# Editing a nanobody against an ArsR-type protein

The target is an HTH arsR-type domain-containing protein, from a family of helix-turn-helix DNA-binding regulators.

Target sequence: MVGTNARVAELAASLKLLGDPTRLTLLSYLKQKELCVCELVDALNVSQPAISQHLKKLRLAGIVQERKQGTWVYYSLNQQLPDYVSVILKALPDQQLPSCDNPNCCK

The site is mostly helical, running from Ala6 to Leu17 and from Gln53 to Ala61, with nearby loop residues such as Gly62, Asn78 and Gln80.

Starting nanobody: EVQLVESGGGLVQAGGSLRLSCAASGSTFPIFFMGWYRQAPGKQRVVVASITLTGFTNYSNSVKGRFTISRDNAKNTVYLQMNSLKPEDTAVYYCWLFDIDLDEYWGQGTQVTVSS

Computed backbone of the complex, before any changes:
Amino acid sequence: MVGTNARVAELAASLKLLGDPTRLTLLSYLKQKELCVCELVDALNVSQPAISQHLKKLRLAGIVQERKQGTWVYYSLNQQLPDYVSVILKALPDQQLPSCDNPNCCK
Amino acid sequence: EVQLVESGGGLVQAGGSLRLSCAASGSTFPIFFMGWYRQAPGKQRVVVASITLTGFTNYSNSVKGRFTISRDNAKNTVYLQMNSLKPEDTAVYYCWLFDIDLDEYWGQGTQVTVSS
């Protein structure tokens, strides 16, 4: 059984992780469907290195998962998330899902 | 100064088991998040498993059902029980953590070799 201090500390760390507008925007897309890095870069209009660093933090914290198919990397929410993460995700707005019309973008 | 010490690697035959340990020292506060990466020769590091301070776990698909991550918060130690090992599990396994301020720390790694 974890103590009250451990639960407060974990919530605080999760809030620091989620308290970034770019990471929250990424999650608002990913809560709707699995997307590749190319689609996320296009949707957020943020550099690919910056997107990759945000996704790395989310992946290491267990909020998103990565799937490789050929040369493409896809991201989605992990299937099991702590309740407090799920509450925050419910507060996020739905996004218009990106359309990948570029022939060099994942399908 | 936070230091991570991995142990438990080695050579094992396919189908065998190993248990990795990683002790974090030098921290005066709870460690938020601990986990394991692995890196096969010539490949990028990939996430294997992770566990939060309160015990919430995630696994890569390649190890689900075979590997189990656990932690001992009193000792700031994370464990990786690896069963049904396959040659493709051969890699250097790195322990890593985030502290409560989201600073990243990495161990030096421990070699796991699975022979057929």

Numbering is sequential along each chain, with no antibody scheme applied. Edits are always in the binder, and CDR1, CDR2 and CDR3 are its binding loops. All structures and binding effects here are computed, and none is measured.

## Trial 1

Q: What does T52I/N58F do to the starting design?

A: Predicted binding is reduced, and no reliable pose emerges. In CDR2, Thr52 hydrogen-bonds to target Glu10, and Asn58 to the backbone of target Gly62. Neither replacement side chain can hydrogen-bond, so either loss could be responsible.

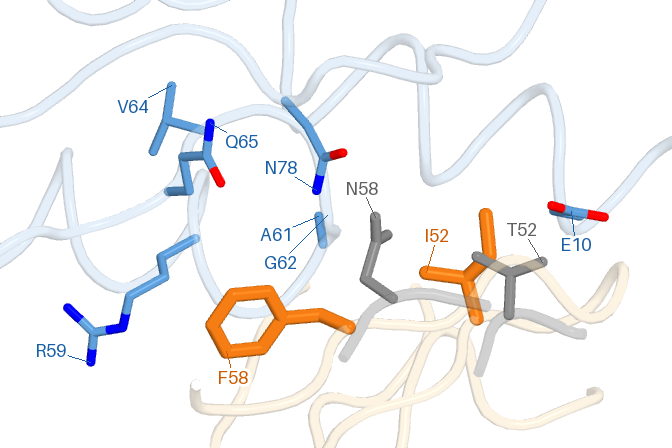
T52I/N58F near target Glu10, Gly62 and Asn78, with old side chains gray, new ones orange and target residues blue. These views use one predicted model apiece and draw its polar contacts as dashes; only those that persist from model to model count as bonds in the text.

## Trial 2

Q: How does F56Q/N58L fare, also in CDR2?

A: It reduces predicted binding and leaves the pose uncertain. The edits remove both the Asn58 hydrogen bond and the Phe56 ring, which rests against target Gln80, Leu81 and Pro82. Their effects cannot be separated.

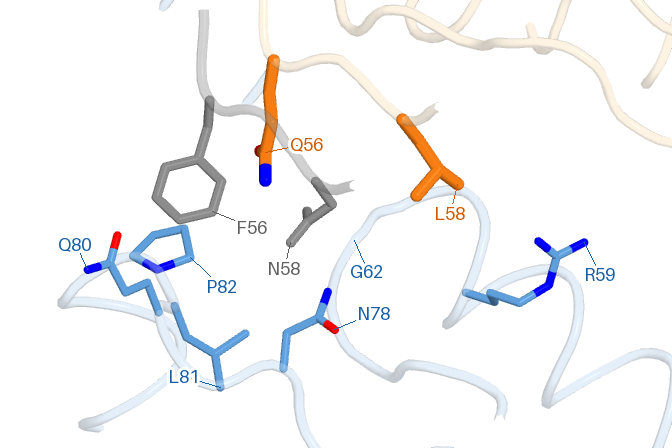
F56Q/N58L with target Gly62, Asn78, Gln80, Leu81 and Pro82.

## Trial 3

Q: What follows from F32L in CDR1?

A: Predicted binding is reduced, with no dependable pose. Phe32 lies against target Glu10 and Ala13. Leucine is also hydrophobic, so the ring's size or flat shape probably matters.

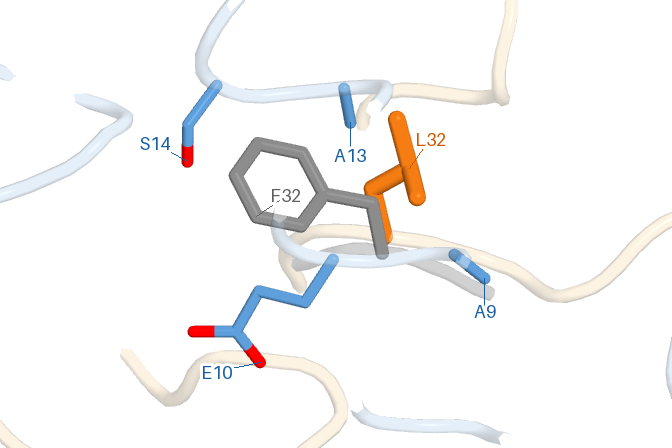
F32L beside target Glu10 and Ala13.

## Trial 4

Q: What about F56L alone?

A: This reduces predicted binding, and the binder cannot be placed with confidence. Leucine may cover the target's Gln80–Pro82 stretch less well than phenylalanine.

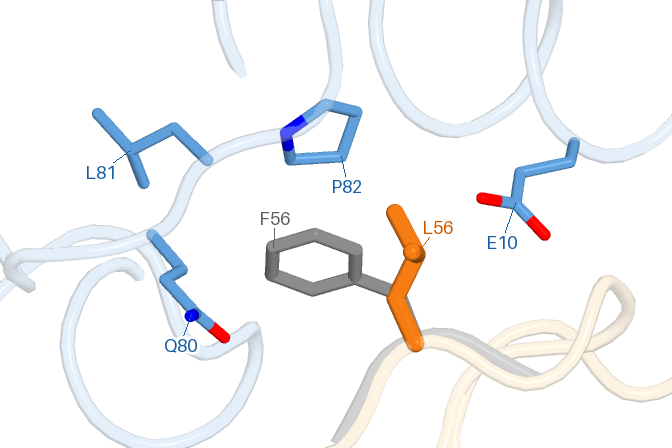
F56L, laid onto the earlier design's pose, near target Gln80, Leu81 and Pro82.

## Trial 5

Q: What is the effect of F32Y/F56E?

A: Predicted binding is reduced, without a trustworthy pose. Tyrosine adds a hydroxyl to the ring by target Ala13, while glutamate replaces the ring by target Pro82 with a charge. Either could disturb packing.

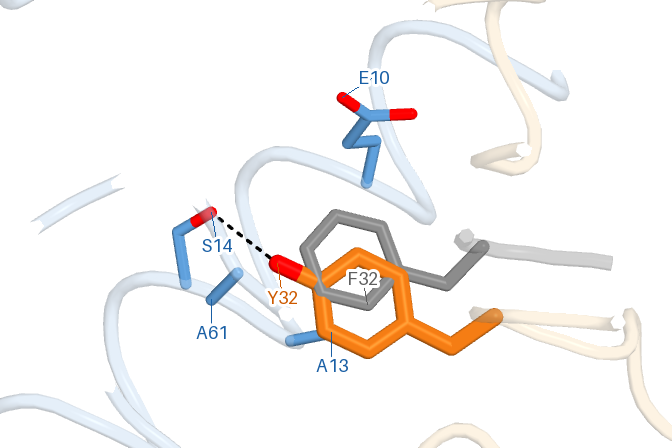
F32Y with target Glu10, Ala13, Ser14 and Ala61.

## Trial 6

Q: How does L102W in CDR3 compare?

A: Predicted binding is essentially unchanged. Leu102 touches target Lys16 and Leu17. Tryptophan keeps Leu17, reaches Lys57 and Ala61, and hydrogen-bonds to the Ala13 backbone. However, binder Ile100 loses its backbone hydrogen bond to target Lys16, so gains and losses may cancel. Leucine stays.

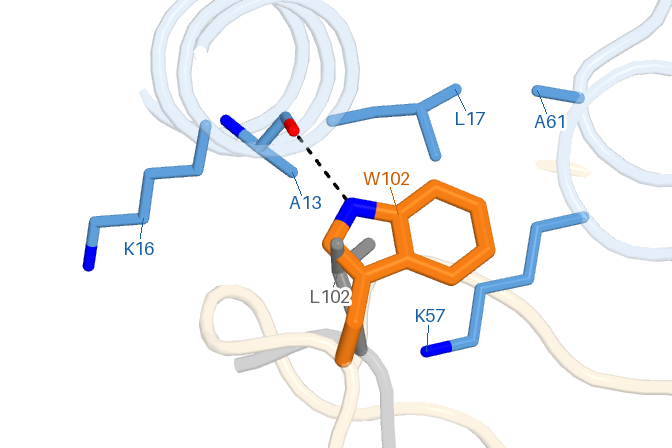
L102W among target Ala13, Lys16, Leu17, Lys57 and Ala61.

## Trial 7

Q: What happens with F56H/L102N?

A: Predicted binding is reduced, and the pose is unresolved. Both edits make hydrophobic contact residues more polar, which may weaken packing against target Pro82, Leu17 or both.

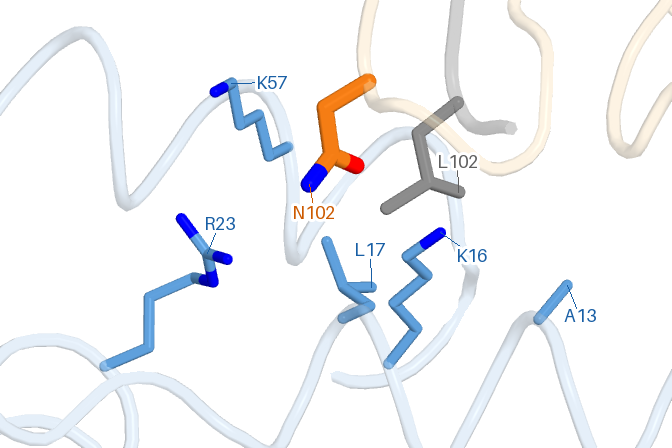
L102N near target Lys16 and Leu17.

## Trial 8

Q: Where does F29K/I100T lead?

A: Predicted binding stays about level, and neither edit is kept. CDR1 position 29 has no lasting target contact before or after. In CDR3, threonine preserves isoleucine's packing against target Ala13 and its backbone hydrogen bond to Lys16.

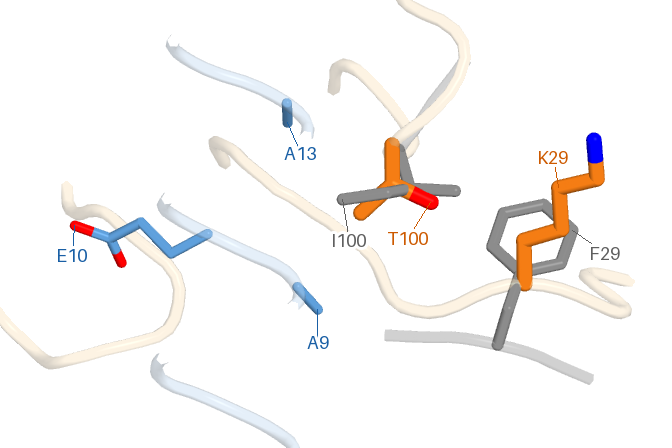
F29K/I100T with target Ala9, Glu10 and Ala13.

## Trial 9

Q: What does F33V in CDR1 do?

A: Predicted binding is greatly improved, making this the best design so far. Phe33 presses on target Ala61, whereas valine only grazes Leu60 and Ala61. Binder Phe32 now reaches Ala61 and Leu102 gains a backbone hydrogen bond to target Lys57, although framework Tyr37 loses contact with Leu60. The smaller side chain may let its neighbors settle closer.

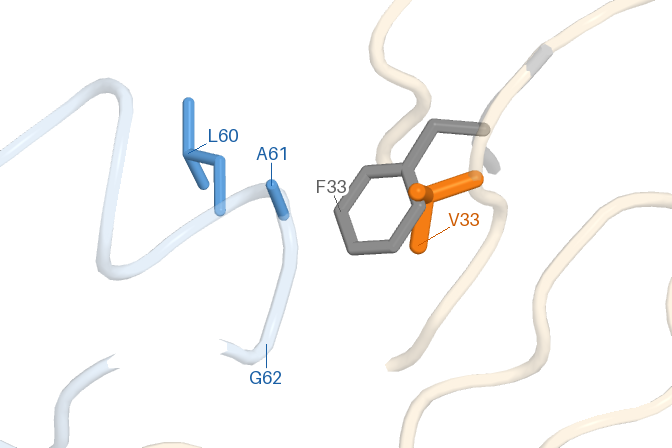
F33V facing target Leu60, Ala61 and Gly62.

## Trial 10

Q: With Val33 carried forward, how does T28S/I100V fare?

A: Predicted binding hardly moves, so the edits are dropped. Neither residue at CDR1 position 28 steadily touches the target. Val100 retains the contacts with target Ala13 and Lys16, and binder Tyr37 returns to Leu60.

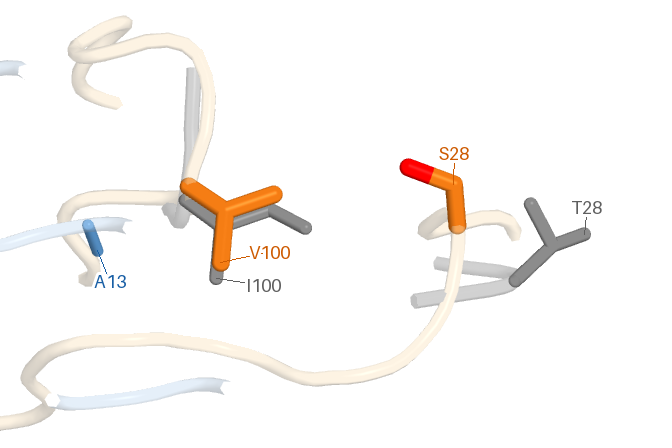
T28S/I100V with target Ala13.

## Trial 11

Q: What comes of L53M in CDR2?

A: It leaves predicted binding about the same and is not kept. Both flexible hydrophobic side chains cover target Ala6, Ala9 and Glu10, and the backbone hydrogen bond to Glu10 persists.

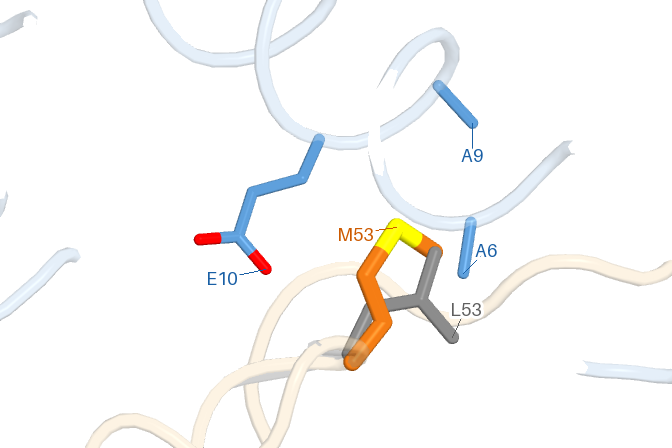
L53M beside target Ala6, Ala9 and Glu10.

## Trial 12

Q: How does F32I/T54S compare with the best design so far?

A: Predicted binding is greatly reduced, and no convincing pose remains. Isoleucine removes the ring spanning target Glu10, Ala13 and Ala61. In CDR2, Thr54 hydrogen-bonds to Glu10 and lies against target Val2 and Arg7; serine keeps its hydroxyl but lacks its methyl. Either edit could contribute.

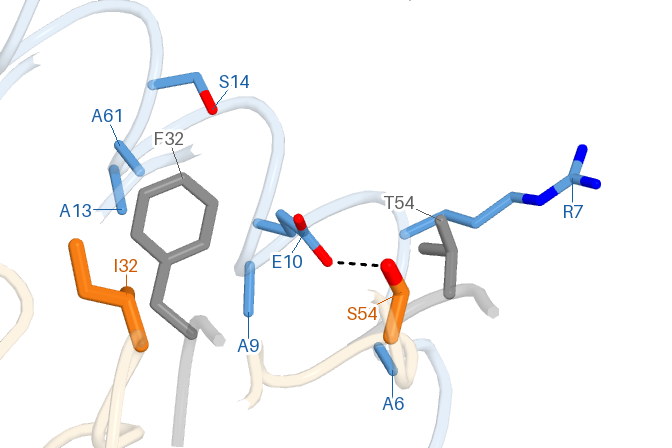
F32I/T54S with target Arg7, Glu10, Ala13 and Ala61.

## Trial 13

Q: What is the result of F56V?

A: Predicted binding is reduced. Valine gives up target Gln80, Leu81 and Pro82 and only brushes Glu10, apparently too short to replace the ring. Elsewhere, binder Leu102 loses its hydrogen bond to target Lys57, and binder Glu104 its contact with Leu60.

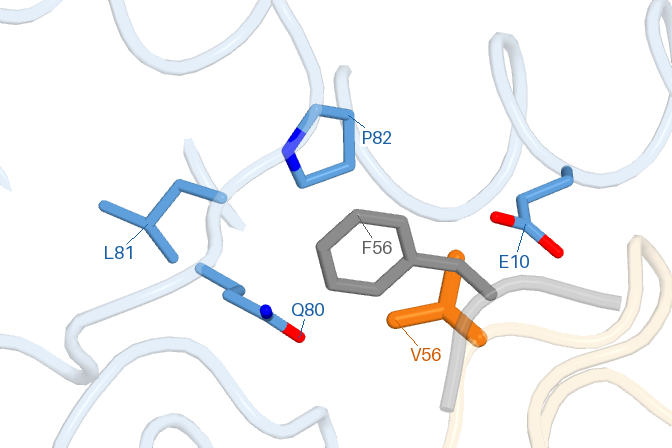
F56V with target Glu10, Gln80, Leu81 and Pro82.

## Trial 14

Q: And F32I/F56Y?

A: The pair greatly reduces predicted binding, with the pose in doubt. Tyrosine keeps a ring at 56 but adds a hydroxyl. F32I is shared with trial 12, which casts suspicion on losing Phe32, though neither trial isolates it.

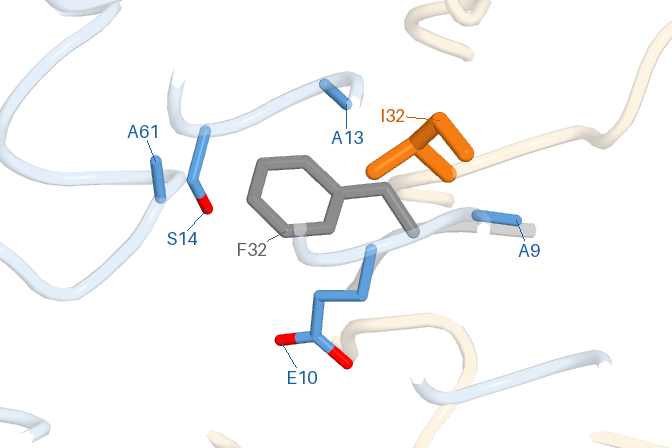
F32I near target Glu10, Ala13 and Ala61.

## Trial 15

Q: What does T52K do?

A: Predicted binding is reduced. Lysine might seem a natural partner for target Glu10, but it only rests against it and hydrogen-bonds to the Ala61 backbone instead. Binder Leu53 stops packing against Glu10, while Tyr37 regains Leu60. Threonine's short hydroxyl-bearing side chain probably suits Glu10 better.

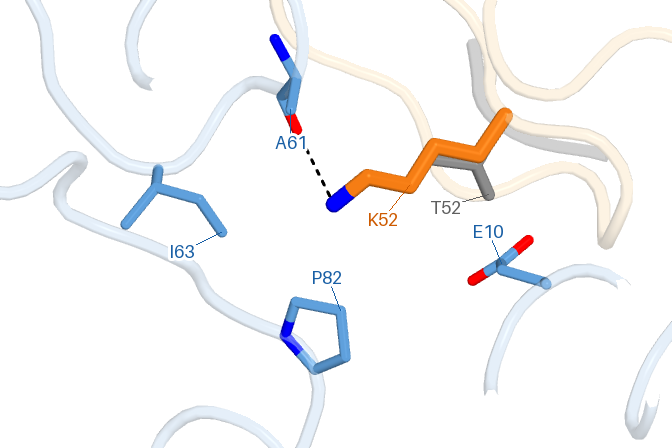
T52K with target Glu10 and Ala61.

## Trial 16

Q: How does I100T/D103N in CDR3 fare?

A: Predicted binding is improved, and this becomes the best design so far. Thr100 still touches target Ala13, though the backbone hydrogen bond to Lys16 is absent here, and binder Tyr37 regains Leu60. Position 103 loses a negative charge but has no steady target contact either way. The contacts do not clearly explain the gain, and neither edit is tested alone.

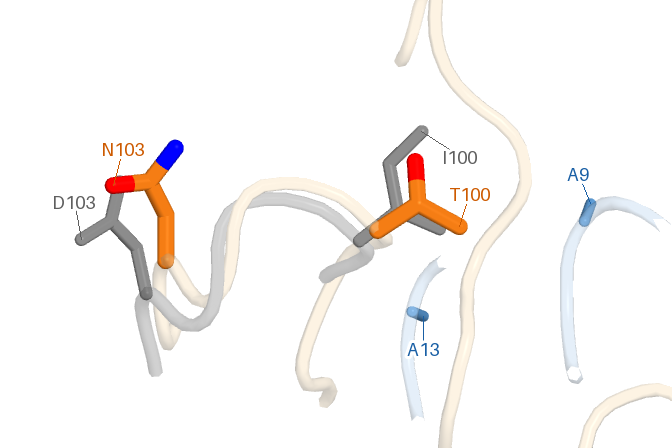
I100T/D103N with target Ala9 and Ala13.

## Trial 17

Q: Building on that design, what does W96I/F98L in CDR3 do?

A: It improves predicted binding, and both edits join the best design so far. The smaller side chains still contact target Leu60, although position 98 lets go of Lys57 and Ala61. Binder Val33 and Ser50 now pack against Leu60, and Ser50 hydrogen-bonds to its backbone. Framework hydrogen bonds from Tyr37 to target Arg59 and from Gln44 to target Lys68 are lost. Together, the edits may allow a closer fit around Leu60.

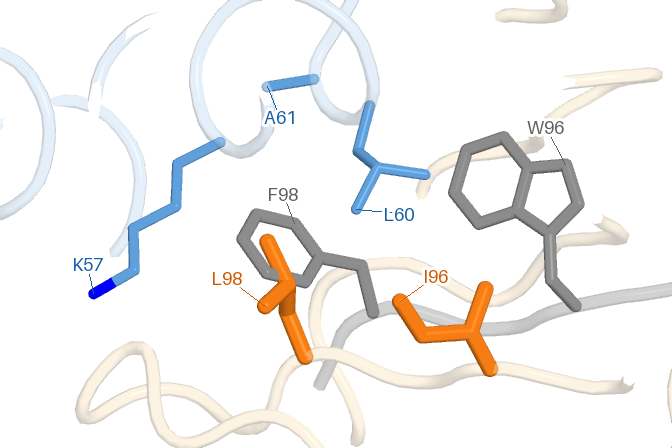
W96I/F98L around target Lys57, Leu60 and Ala61.

## Trial 18

Q: What happens with V33M/E104I?

A: Predicted binding is greatly reduced. Methionine touches target Leu60 and Ala61, as valine does, but adds bulk. In CDR3, Ile104 lies against target Lys56 and Lys57 but cannot form glutamate's salt bridge with Lys56. Crowding, the lost charge pair or both may be responsible.

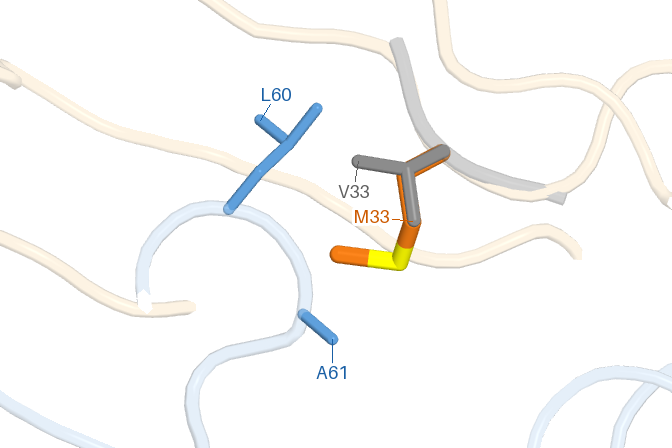
V33M facing target Leu60 and Ala61.

## Trial 19

Q: What is the effect of F32R?

A: It greatly reduces predicted binding. Arginine keeps target Ala13 and Ser14 and adds a hydrogen bond to Ser14, but loses the ring's contacts with Glu10 and Ala61. Binder Ser50 also stops packing against target Leu60, and Leu102 against Lys16. The new bond apparently cannot replace a flat surface bridging the helices.

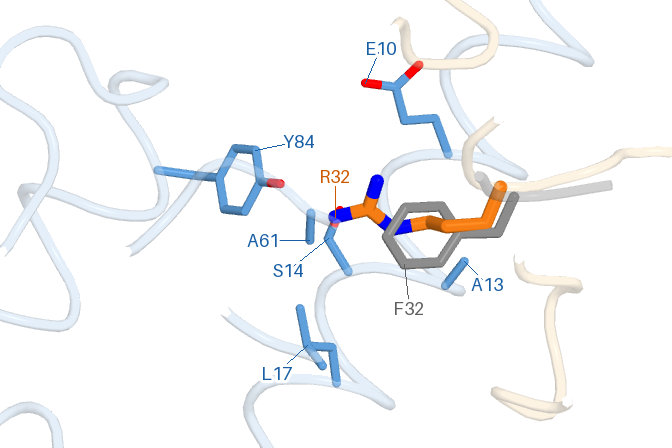
F32R among target Glu10, Ala13, Ser14 and Ala61.

## The overall best design

The design from trial 17 is best overall, carrying F33V/W96I/F98L/I100T/D103N. Its modelled interface is confident, and predicted binding is greatly improved over the start.

Final nanobody: EVQLVESGGGLVQAGGSLRLSCAASGSTFPIFVMGWYRQAPGKQRVVVASITLTGFTNYSNSVKGRFTISRDNAKNTVYLQMNSLKPEDTAVYYCILLDTDLNEYWGQGTQVTVSS

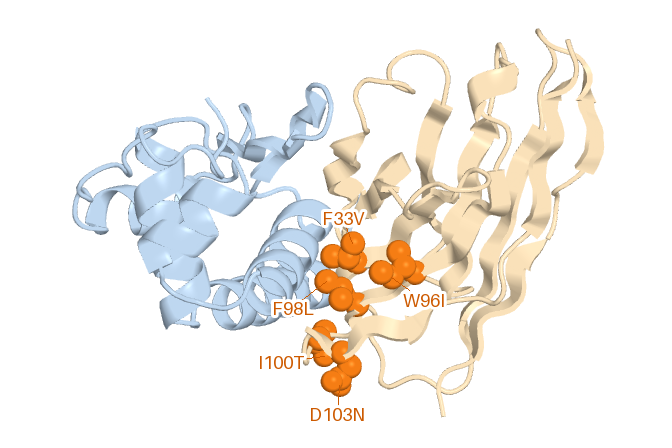
The final complex, with the target pale blue, the binder pale orange and side chains that differ from the start as orange spheres.

## What this target wants from a binder

The predictions favor phenylalanine at binder position 32, spanning target Glu10, Ala13, Ser14 and Ala61. They also favor it at 56, although that ring ends up against target Gly62 rather than Gln80–Pro82. Every trial replacing either ring reduces predicted binding.

Around target Leu60 and Ala61, they favor modest aliphatic side chains: Val33, with Ile96 and Leu98 as a pair.

The polar contacts worth preserving in the models are binder Thr52 and Thr54 with target Glu10, Asn58 with target Asn78, Asp101 with target Lys16, and Glu104 with target Lys56. Of these, only Thr52 is tested alone, and Asp101 is never edited.

There is more freedom at 53 (leucine or methionine), 100 (isoleucine, valine or threonine) and 102 (leucine or tryptophan). Overall, the predictions argue against bulk at 33, loss of the rings at 32 and 56, and trading short hydrogen-bonding CDR2 side chains for hydrophobic or long charged ones.